Q: What surface does this minibinder cover? Its target is an anti-sigma factor antagonist from a Gammaproteobacteria bacterium.

Target: MTVWRTRNEPDRHRARRSNARHATPAVLGLTCRQEAPMEIATERDGGTLLLTVSGRIDGLNAHEFQDSATGAIEDADGHVILDFENVSYISSAGLRAVLLIAKTVRERHAQFAVCSLTKLVDEVFRISGFDNIVPIHETRAAAVAAAQR

Starting binder, 78 residues: MPEEFSEKFEEFFEKNRAKILEKLLKKFNKSEILRKYYSPEERESYIEEKVDQVFYAWYLIGFNEEEAIKFLKKILKN

Folding the sequences together gives this model.
Amino acid sequence: MTVWRTRNEPDRHRARRSNARHATPAVLGLTCRQEAPMEIATERDGGTLLLTVSGRIDGLNAHEFQDSATGAIEDADGHVILDFENVSYISSAGLRAVLLIAKTVRERHAQFAVCSLTKLVDEVFRISGFDNIVPIHETRAAAVAAAQR
Amino acid sequence: MPEEFSEKFEEFFEKNRAKILEKLLKKFNKSEILRKYYSPEERESYIEEKVDQVFYAWYLIGFNEEEAIKFLKKILKN
Repeated sequence: MTVWRTRNEPDRHRARRSNARHATPAVLGLTCRQEAPMEIATERDGGTLLLTVSGRIDGLNAHEFQDSATGAIEDADGHVILDFENVSYISSAGLRAVLLIAKTVRERHAQFAVCSLTKLVDEVFRISGFDNIVPIHETRAAAVAAAQR
Repeated sequence: MPEEFSEKFEEFFEKNRAKILEKLLKKFNKSEILRKYYSPEERESYIEEKVDQVFYAWYLIGFNEEEAIKFLKKILKN
């Protein structure tokens, strides 16, 4: 089913969804808002910070995305990994935010990588040349293993 | 906008900017998944914005101008 319509509450995680025909452009009507809030979860192990990002990264939330990710970084973090498994869409503003996060990580003398790109996001990264700029791993496990050497 | 690249790189980039955009947009338009999620106008705007931002980020993240030029030349050959 369907889902619910998420009302902008950052604490909602769960989520859910339906095929209504939609309304009014229904096919697209509900998708013009957030299908799920953009959220970032943090985990830390052995000098590696793992940031699991969820939702859509667009021009409305790209700045918040950048600030939350950079604000999570601590001095002891030698590796920072963005896990994109649950990121369904990224705008040009969102990709810029990823590049600025990567710059922040490098300025702190840490290593930066991304992992688990969906097919859409992977294609965007390849067309933009981003895969020549930062390491991209197919899975979280591969990214974590690379960080542990 | 920072002046992070040399005048020589900027002259090379501006000389080839239209062709680089054309090549990248053609590549974007060949991708079925990208065409599904981006309208024609969005694709053009995306590529224009990204060309400048990607090369800026290459310099700031520690790729140098020689690597950026190699990448641009590869795009121009395809």

A: It covers a mostly helical face, where the target's L95, L99, L120, V124, I127 and I133 lie among polar residues such as S92, R106, E123 and S128. The structures are predictions, and every change in binding comes from a computer model's assessment of them, not from measurement.

Q: What does Y37H do, in the binder's second helix?

A: Predicted stability is about unchanged, so the starting design stays. Histidine rests against the target's L120 as tyrosine does, suggesting that either ring can cover this leucine.

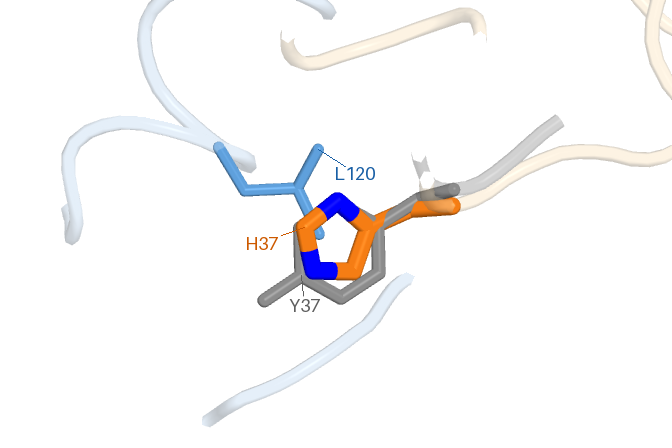
Y37H beside the target's L120, with the old side chain gray, the new one orange and target residues blue. Throughout, dashed lines are the polar contacts of just the one model drawn; the discussion ignores those that don't recur across predictions.

Q: What about S31H/Y46R/Q53E?

A: This mutant is predicted to destabilize the complex and is dropped. Originally, loop residue S31 hydrogen-bonds to the target's E123, while in helix 3, Y46 lies against the target's S91, S92 and V124, and Q53 against its R96. The mutant has no reliable docked structure, so its contacts cannot explain the result.

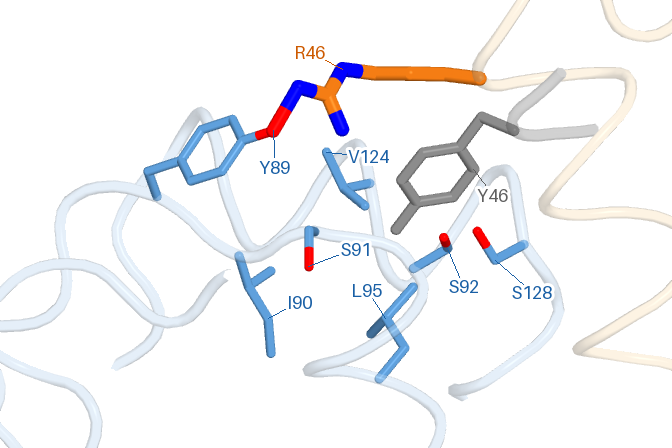
Y46R with target residues including S91, S92, L95 and V124.

Q: And L34N/A57R/I61K?

A: Together they are predicted to destabilize the complex, so none is kept. The original side chains touch the target's E123, L99, and R106 and I133, respectively. The mutant's placement is uncertain, but polar or charged groups may suit these packing sites poorly, and lysine could repel R106.

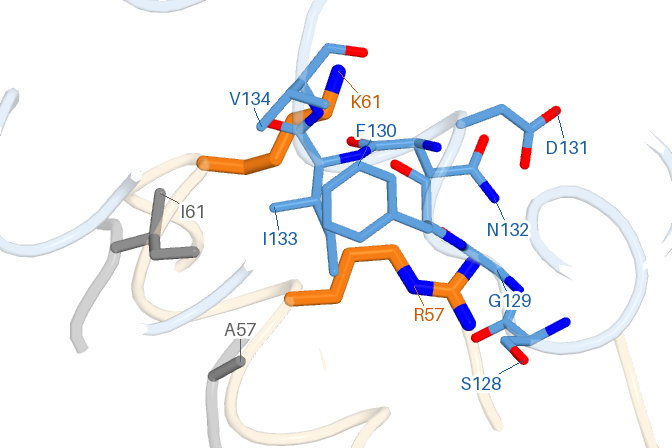
I61K and A57R laid onto the earlier pose, near target residues S128 through V134.

Q: How does K50R fare, in helix 3?

A: It is predicted to be roughly neutral and is not adopted. Lysine hydrogen-bonds to the backbone of the target's S92 and touches L95. Arginine bonds to the target's S128 instead, while the binder's Q53 takes over the S92 bond, perhaps an even trade.

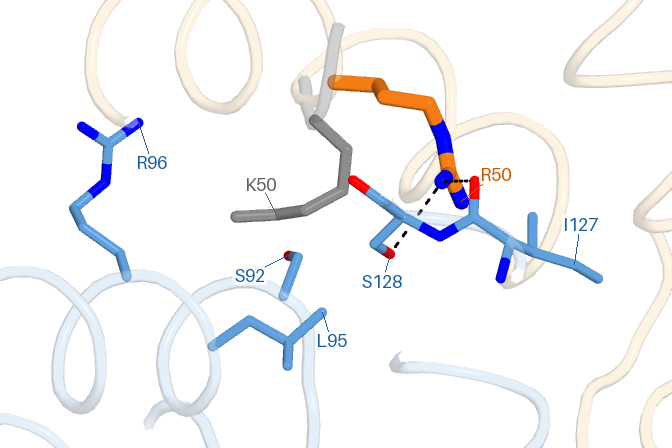
K50R with the target's S92, L95, R96, I127 and S128.

Q: What happens with W58F, on the same helix?

A: The substitution is predicted to destabilize the complex and is set aside. Tryptophan leans on the target's I133. The smaller ring may cover it less well in this design, though the mutant cannot be placed reliably enough to tell.

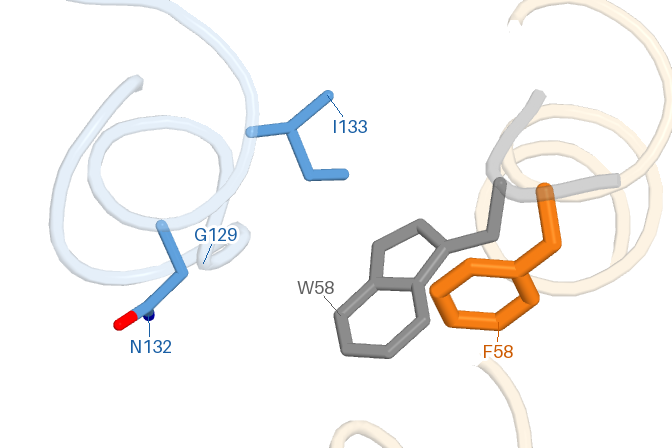
W58F with the target's G129, N132 and I133.

Q: And F28Y/I61H?

A: The pair is predicted to destabilize the complex, leaving the starting design ahead. F28, in helix 1, contacts the target's I127, and I61 contacts its R106 and I133. Both substitutions add polarity beside an isoleucine, a possible cost, but no dependable structure emerges to confirm it.

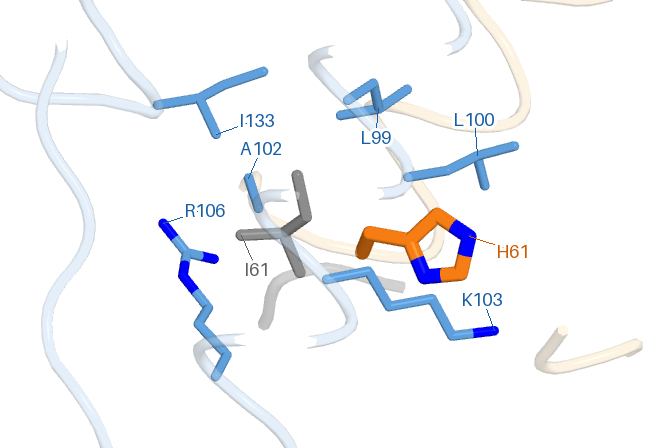
I61H with target residues including L99, K103, R106 and I133.

Q: What does Y46R do alone?

A: Even alone it is predicted to destabilize the complex, and it is discarded. The new binding arrangement is unclear. A flexible, charged chain probably substitutes badly for a ring spanning the target's S91, S92 and V124, which could also account for the earlier mutant containing it.

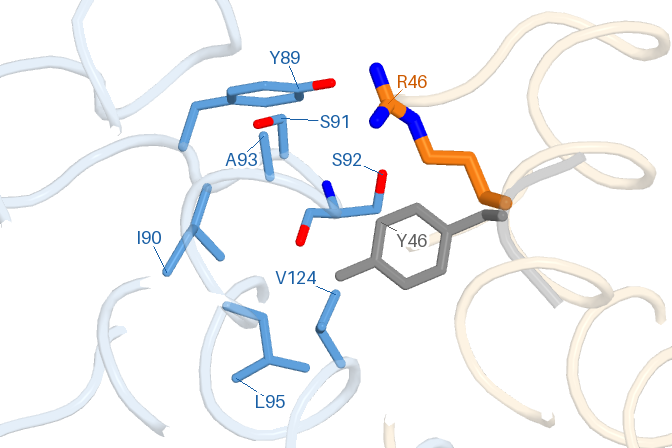
Y46R laid onto the earlier pose, near the target's Y89, S91, S92 and V124.

Q: What about K50L/K74R?

A: This is predicted to stabilize the complex greatly, and it becomes the best design so far. L50 gives up lysine's bond to the target's S92 and settles against S128. R74, in helix 4, grazes the target's N132, where lysine has no lasting contact. The binder shifts, bringing its V54 to R96 and F71 to I133, while its Y38 leaves V124 and A57 leaves L99.

Since arginine at 50 also reaches S128 with no predicted gain, removing charge from this rather hydrophobic area may be what helps. Neither substitution is tested alone, however.

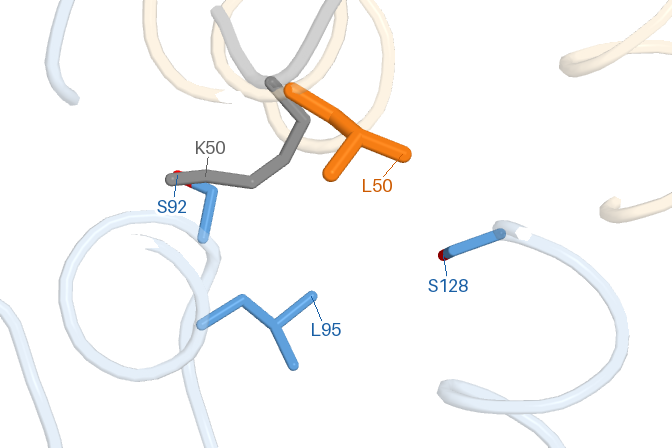
K50L near the target's S92, L95 and S128, with the old binder laid onto the new pose.

Q: How does Y46D/F71L compare with that design?

A: It is predicted to destabilize the complex severely and is dropped. Y46 now bonds to the backbone of the target's I90 and covers S91, S92, L95 and V124, whereas aspartate engages only S92. In helix 4, position 71 trades the target's G129 and I133 for N132 as the binder moves. New hydrogen bonds to S92 apparently cannot make up for the lost aromatic packing.

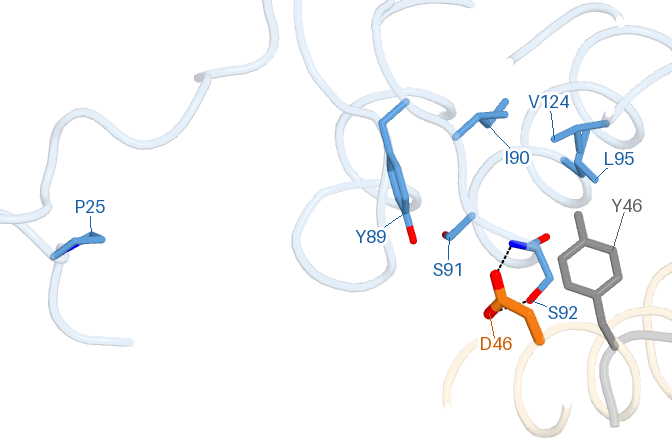
Y46D with target residues including I90, S91, S92, L95 and V124.

Q: And D52N/G62R?

A: Predicted stability hardly moves, so neither is kept. Position 52, in helix 3, stays clear of the target. Loop residue G62 only brushes the target's R106, and arginine puts a like charge nearby. The binder's E49 gains contact with S92, which might offset any repulsion.

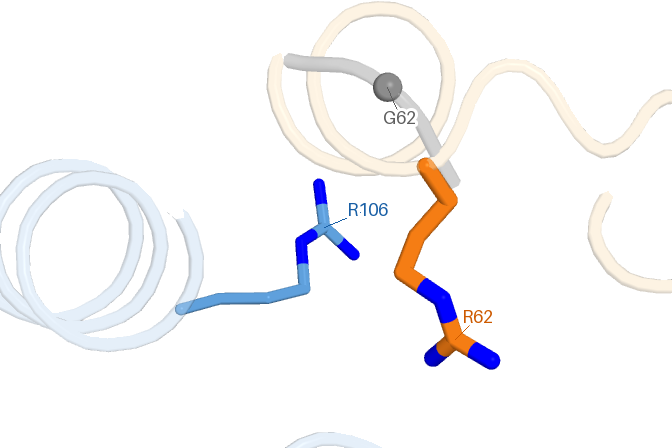
G62R beside the target's R106.

Q: What does F28L/L50V/Y56K do?

A: It is predicted to destabilize the complex strongly and is not retained. L28 still touches the target's I127 and V50 its S128, while position 56, in helix 3, has no steady partner. But the binder shifts, separating its K27 from I127, V54 from R96 and F71 from I133. The smaller side chains at 28 and 50 may support the surrounding interface less well.

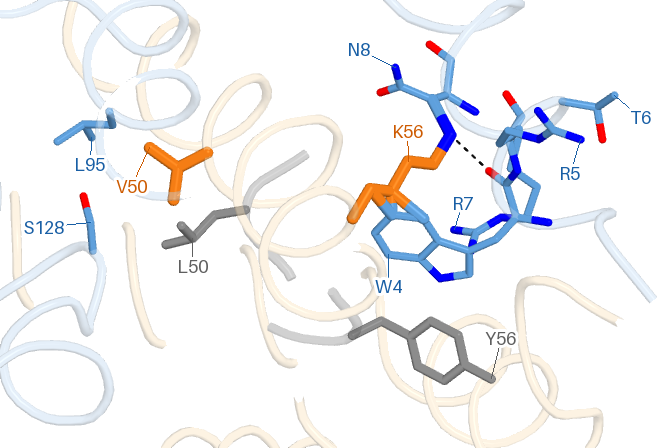
L50V and Y56K with the target's L95, S128 and residues W4 through N8.

Q: What about L34I, in helix 2?

A: It is predicted to stabilize the complex, giving a new best design so far. Isoleucine keeps leucine's contact with the target's E123, and the binder's L24 now reaches I127. Branching nearer the backbone may let the neighboring helices fit more snugly around I127.

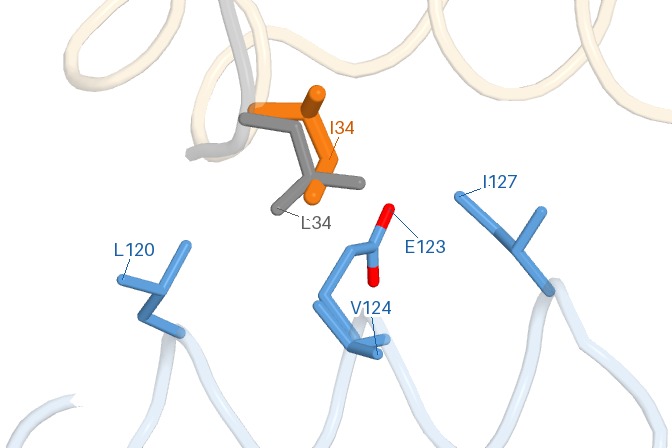
L34I near the target's L120, E123, V124 and I127, with the old binder laid onto the new pose.

Q: And L60A, in helix 3?

A: The prediction is essentially unchanged, and leucine stays. By now L60 has no steady target contact, and alanine merely skims the target's K103 after a shift in docking. Bulk here seems dispensable.

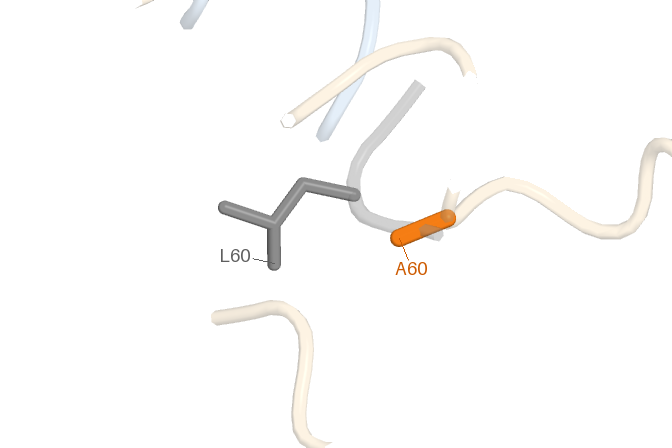
L60A with the old binder laid onto the new pose and no target residue close enough to draw.

Q: How does Y38R/F55I fare?

A: A large destabilization of the complex is predicted, so both are discarded. Loop residue Y38 lies against the target's Y89, whereas arginine ends up near the target's R56, a like charge. In helix 3, position 55 loses its faint contact with the target's S128 and F130. The binder moves, with its Y37 and Y46 reaching Y89, but Y46 leaves S91 and S92, and L24 leaves I127. Repulsion and lost ring packing may both contribute.

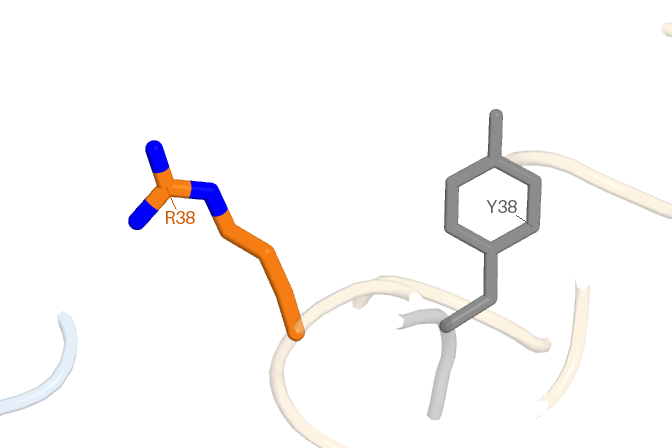
Y38R with the old binder laid onto the new pose and no target residue near enough to show.

Q: What about F28R/E42Q/Q53H?

A: This mutant is predicted to destabilize the complex sharply and is dropped. In helix 3, E42 has no steady partner and Q53 only grazes the target's R96. Putting a charge where F28 meets the target's I127 is therefore the likeliest cause, though no trustworthy docked structure is available.

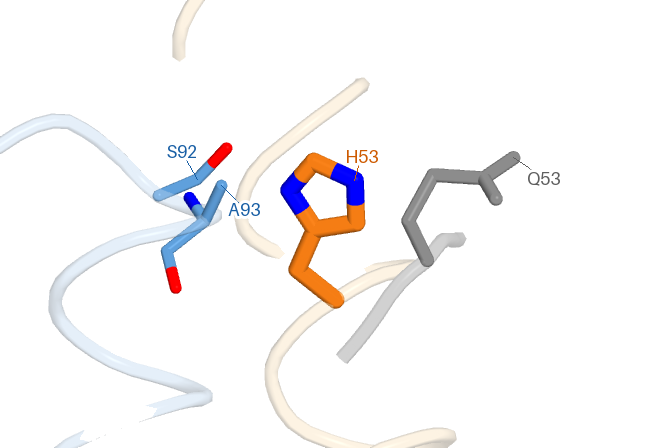
Q53H laid onto the earlier pose, near the target's S92 and A93.

Q: And R35Q/I75H?

A: Predicted stability stays about level, and neither is carried forward. Position 35, in helix 2, remains off the interface. In helix 4, histidine turns a glancing contact with the target's S128 into packing and a hydrogen bond to its backbone, as the binder shifts. The contacts do not explain why this brings no gain.

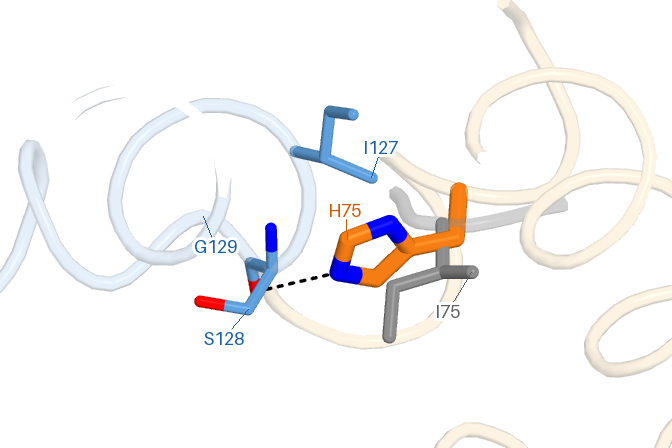
I75H with the target's I127, S128 and G129.

Q: What does I33T/Y37H/W58F do?

A: The combination is predicted to stabilize the complex and becomes the best design so far. In helix 2, T33 keeps the target's K119 and L120 but lets go of E123, and H37 stays on L120. F58 lightly touches the target's L99 and I133, while the binder's V54 loses S92.

In the starting design, W58F is predicted to be destabilizing, but there tryptophan contacts I133. Here it has already lost that contact, so replacing it may cost less. Threonine may suit the charged rim, but no substitution can be credited individually.

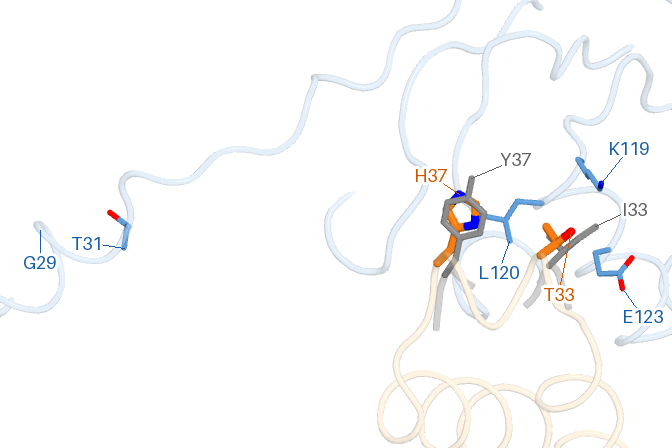
I33T and Y37H with target residues including K119, L120 and E123.

Q: And L50F/F58Q/G62V?

A: These are predicted to destabilize the complex greatly and are not kept. F50 retains the target's S128 but exchanges F130 for L95. Q58 brushes only I133, and V62 only R106. As the binder shifts, its Y46 loses I90, and its I61 loses L100 while gaining K103. A bulky ring at 50 may force this move, though the other substitutions could share the blame.

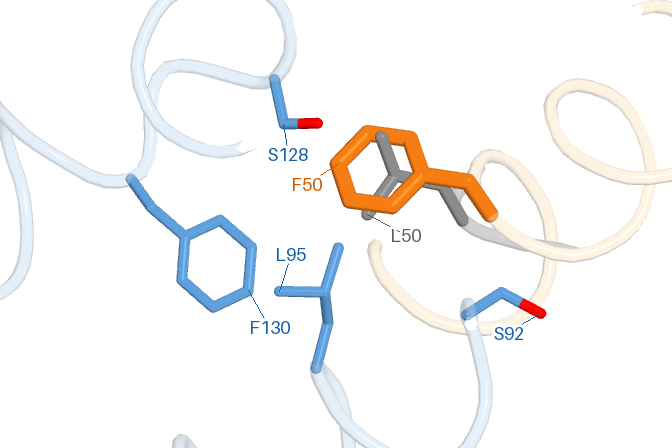
L50F near the target's S92, L95, S128 and F130, with the old binder laid onto the new pose.

Q: Which design is best overall?

A: The one carrying I33T/L34I/Y37H/K50L/W58F/K74R. Its interface is modelled with confidence, and it is predicted to stabilize the complex greatly relative to the start.

Final binder: MPEEFSEKFEEFFEKNRAKILEKLLKKFNKSETIRKHYSPEERESYIEELVDQVFYAFYLIGFNEEEAIKFLKRILKN

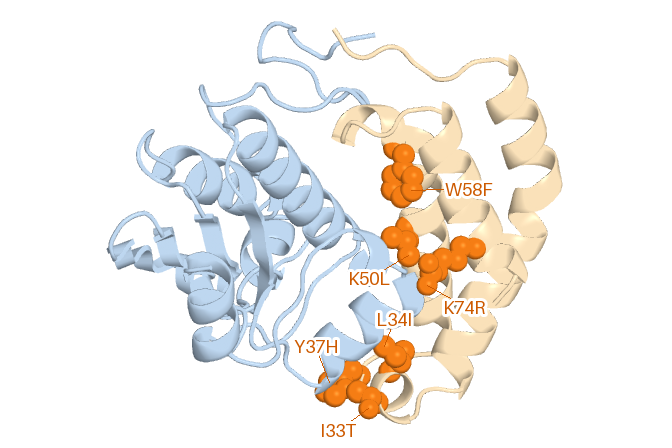
The final complex, with the target pale blue, the binder pale orange and side chains that differ from the start as orange spheres.

Q: What does this target want from a binder?

A: The predictions favor hydrophobic packing supported by well-placed hydrogen bonds. The binder's Y46 spans the target's L95 and V124 while bonding to the I90 backbone, and isoleucine at 34 suits the spot beside E123. With less certainty, since they change only alongside other positions, the predictions favor leucine at 50 against S128 and F130, aromatic rings at 28, 38 and 71 against I127, Y89 and I133, and isoleucine at 61 against L99 and L100.

Polar residues fit around the edges, where the binder's S31 and E49 bond to the target's E123 and S92. Position 37 accepts tyrosine or histidine, 60 needs little bulk, and the preferred ring at 58 appears to depend on the rest of the design.

The predictions argue most directly against arginine at 46, and more tentatively against charges at 28, 38 or 61 and against valine or phenylalanine in place of L50. They give no reason to trade broad packing for an extra hydrogen bond.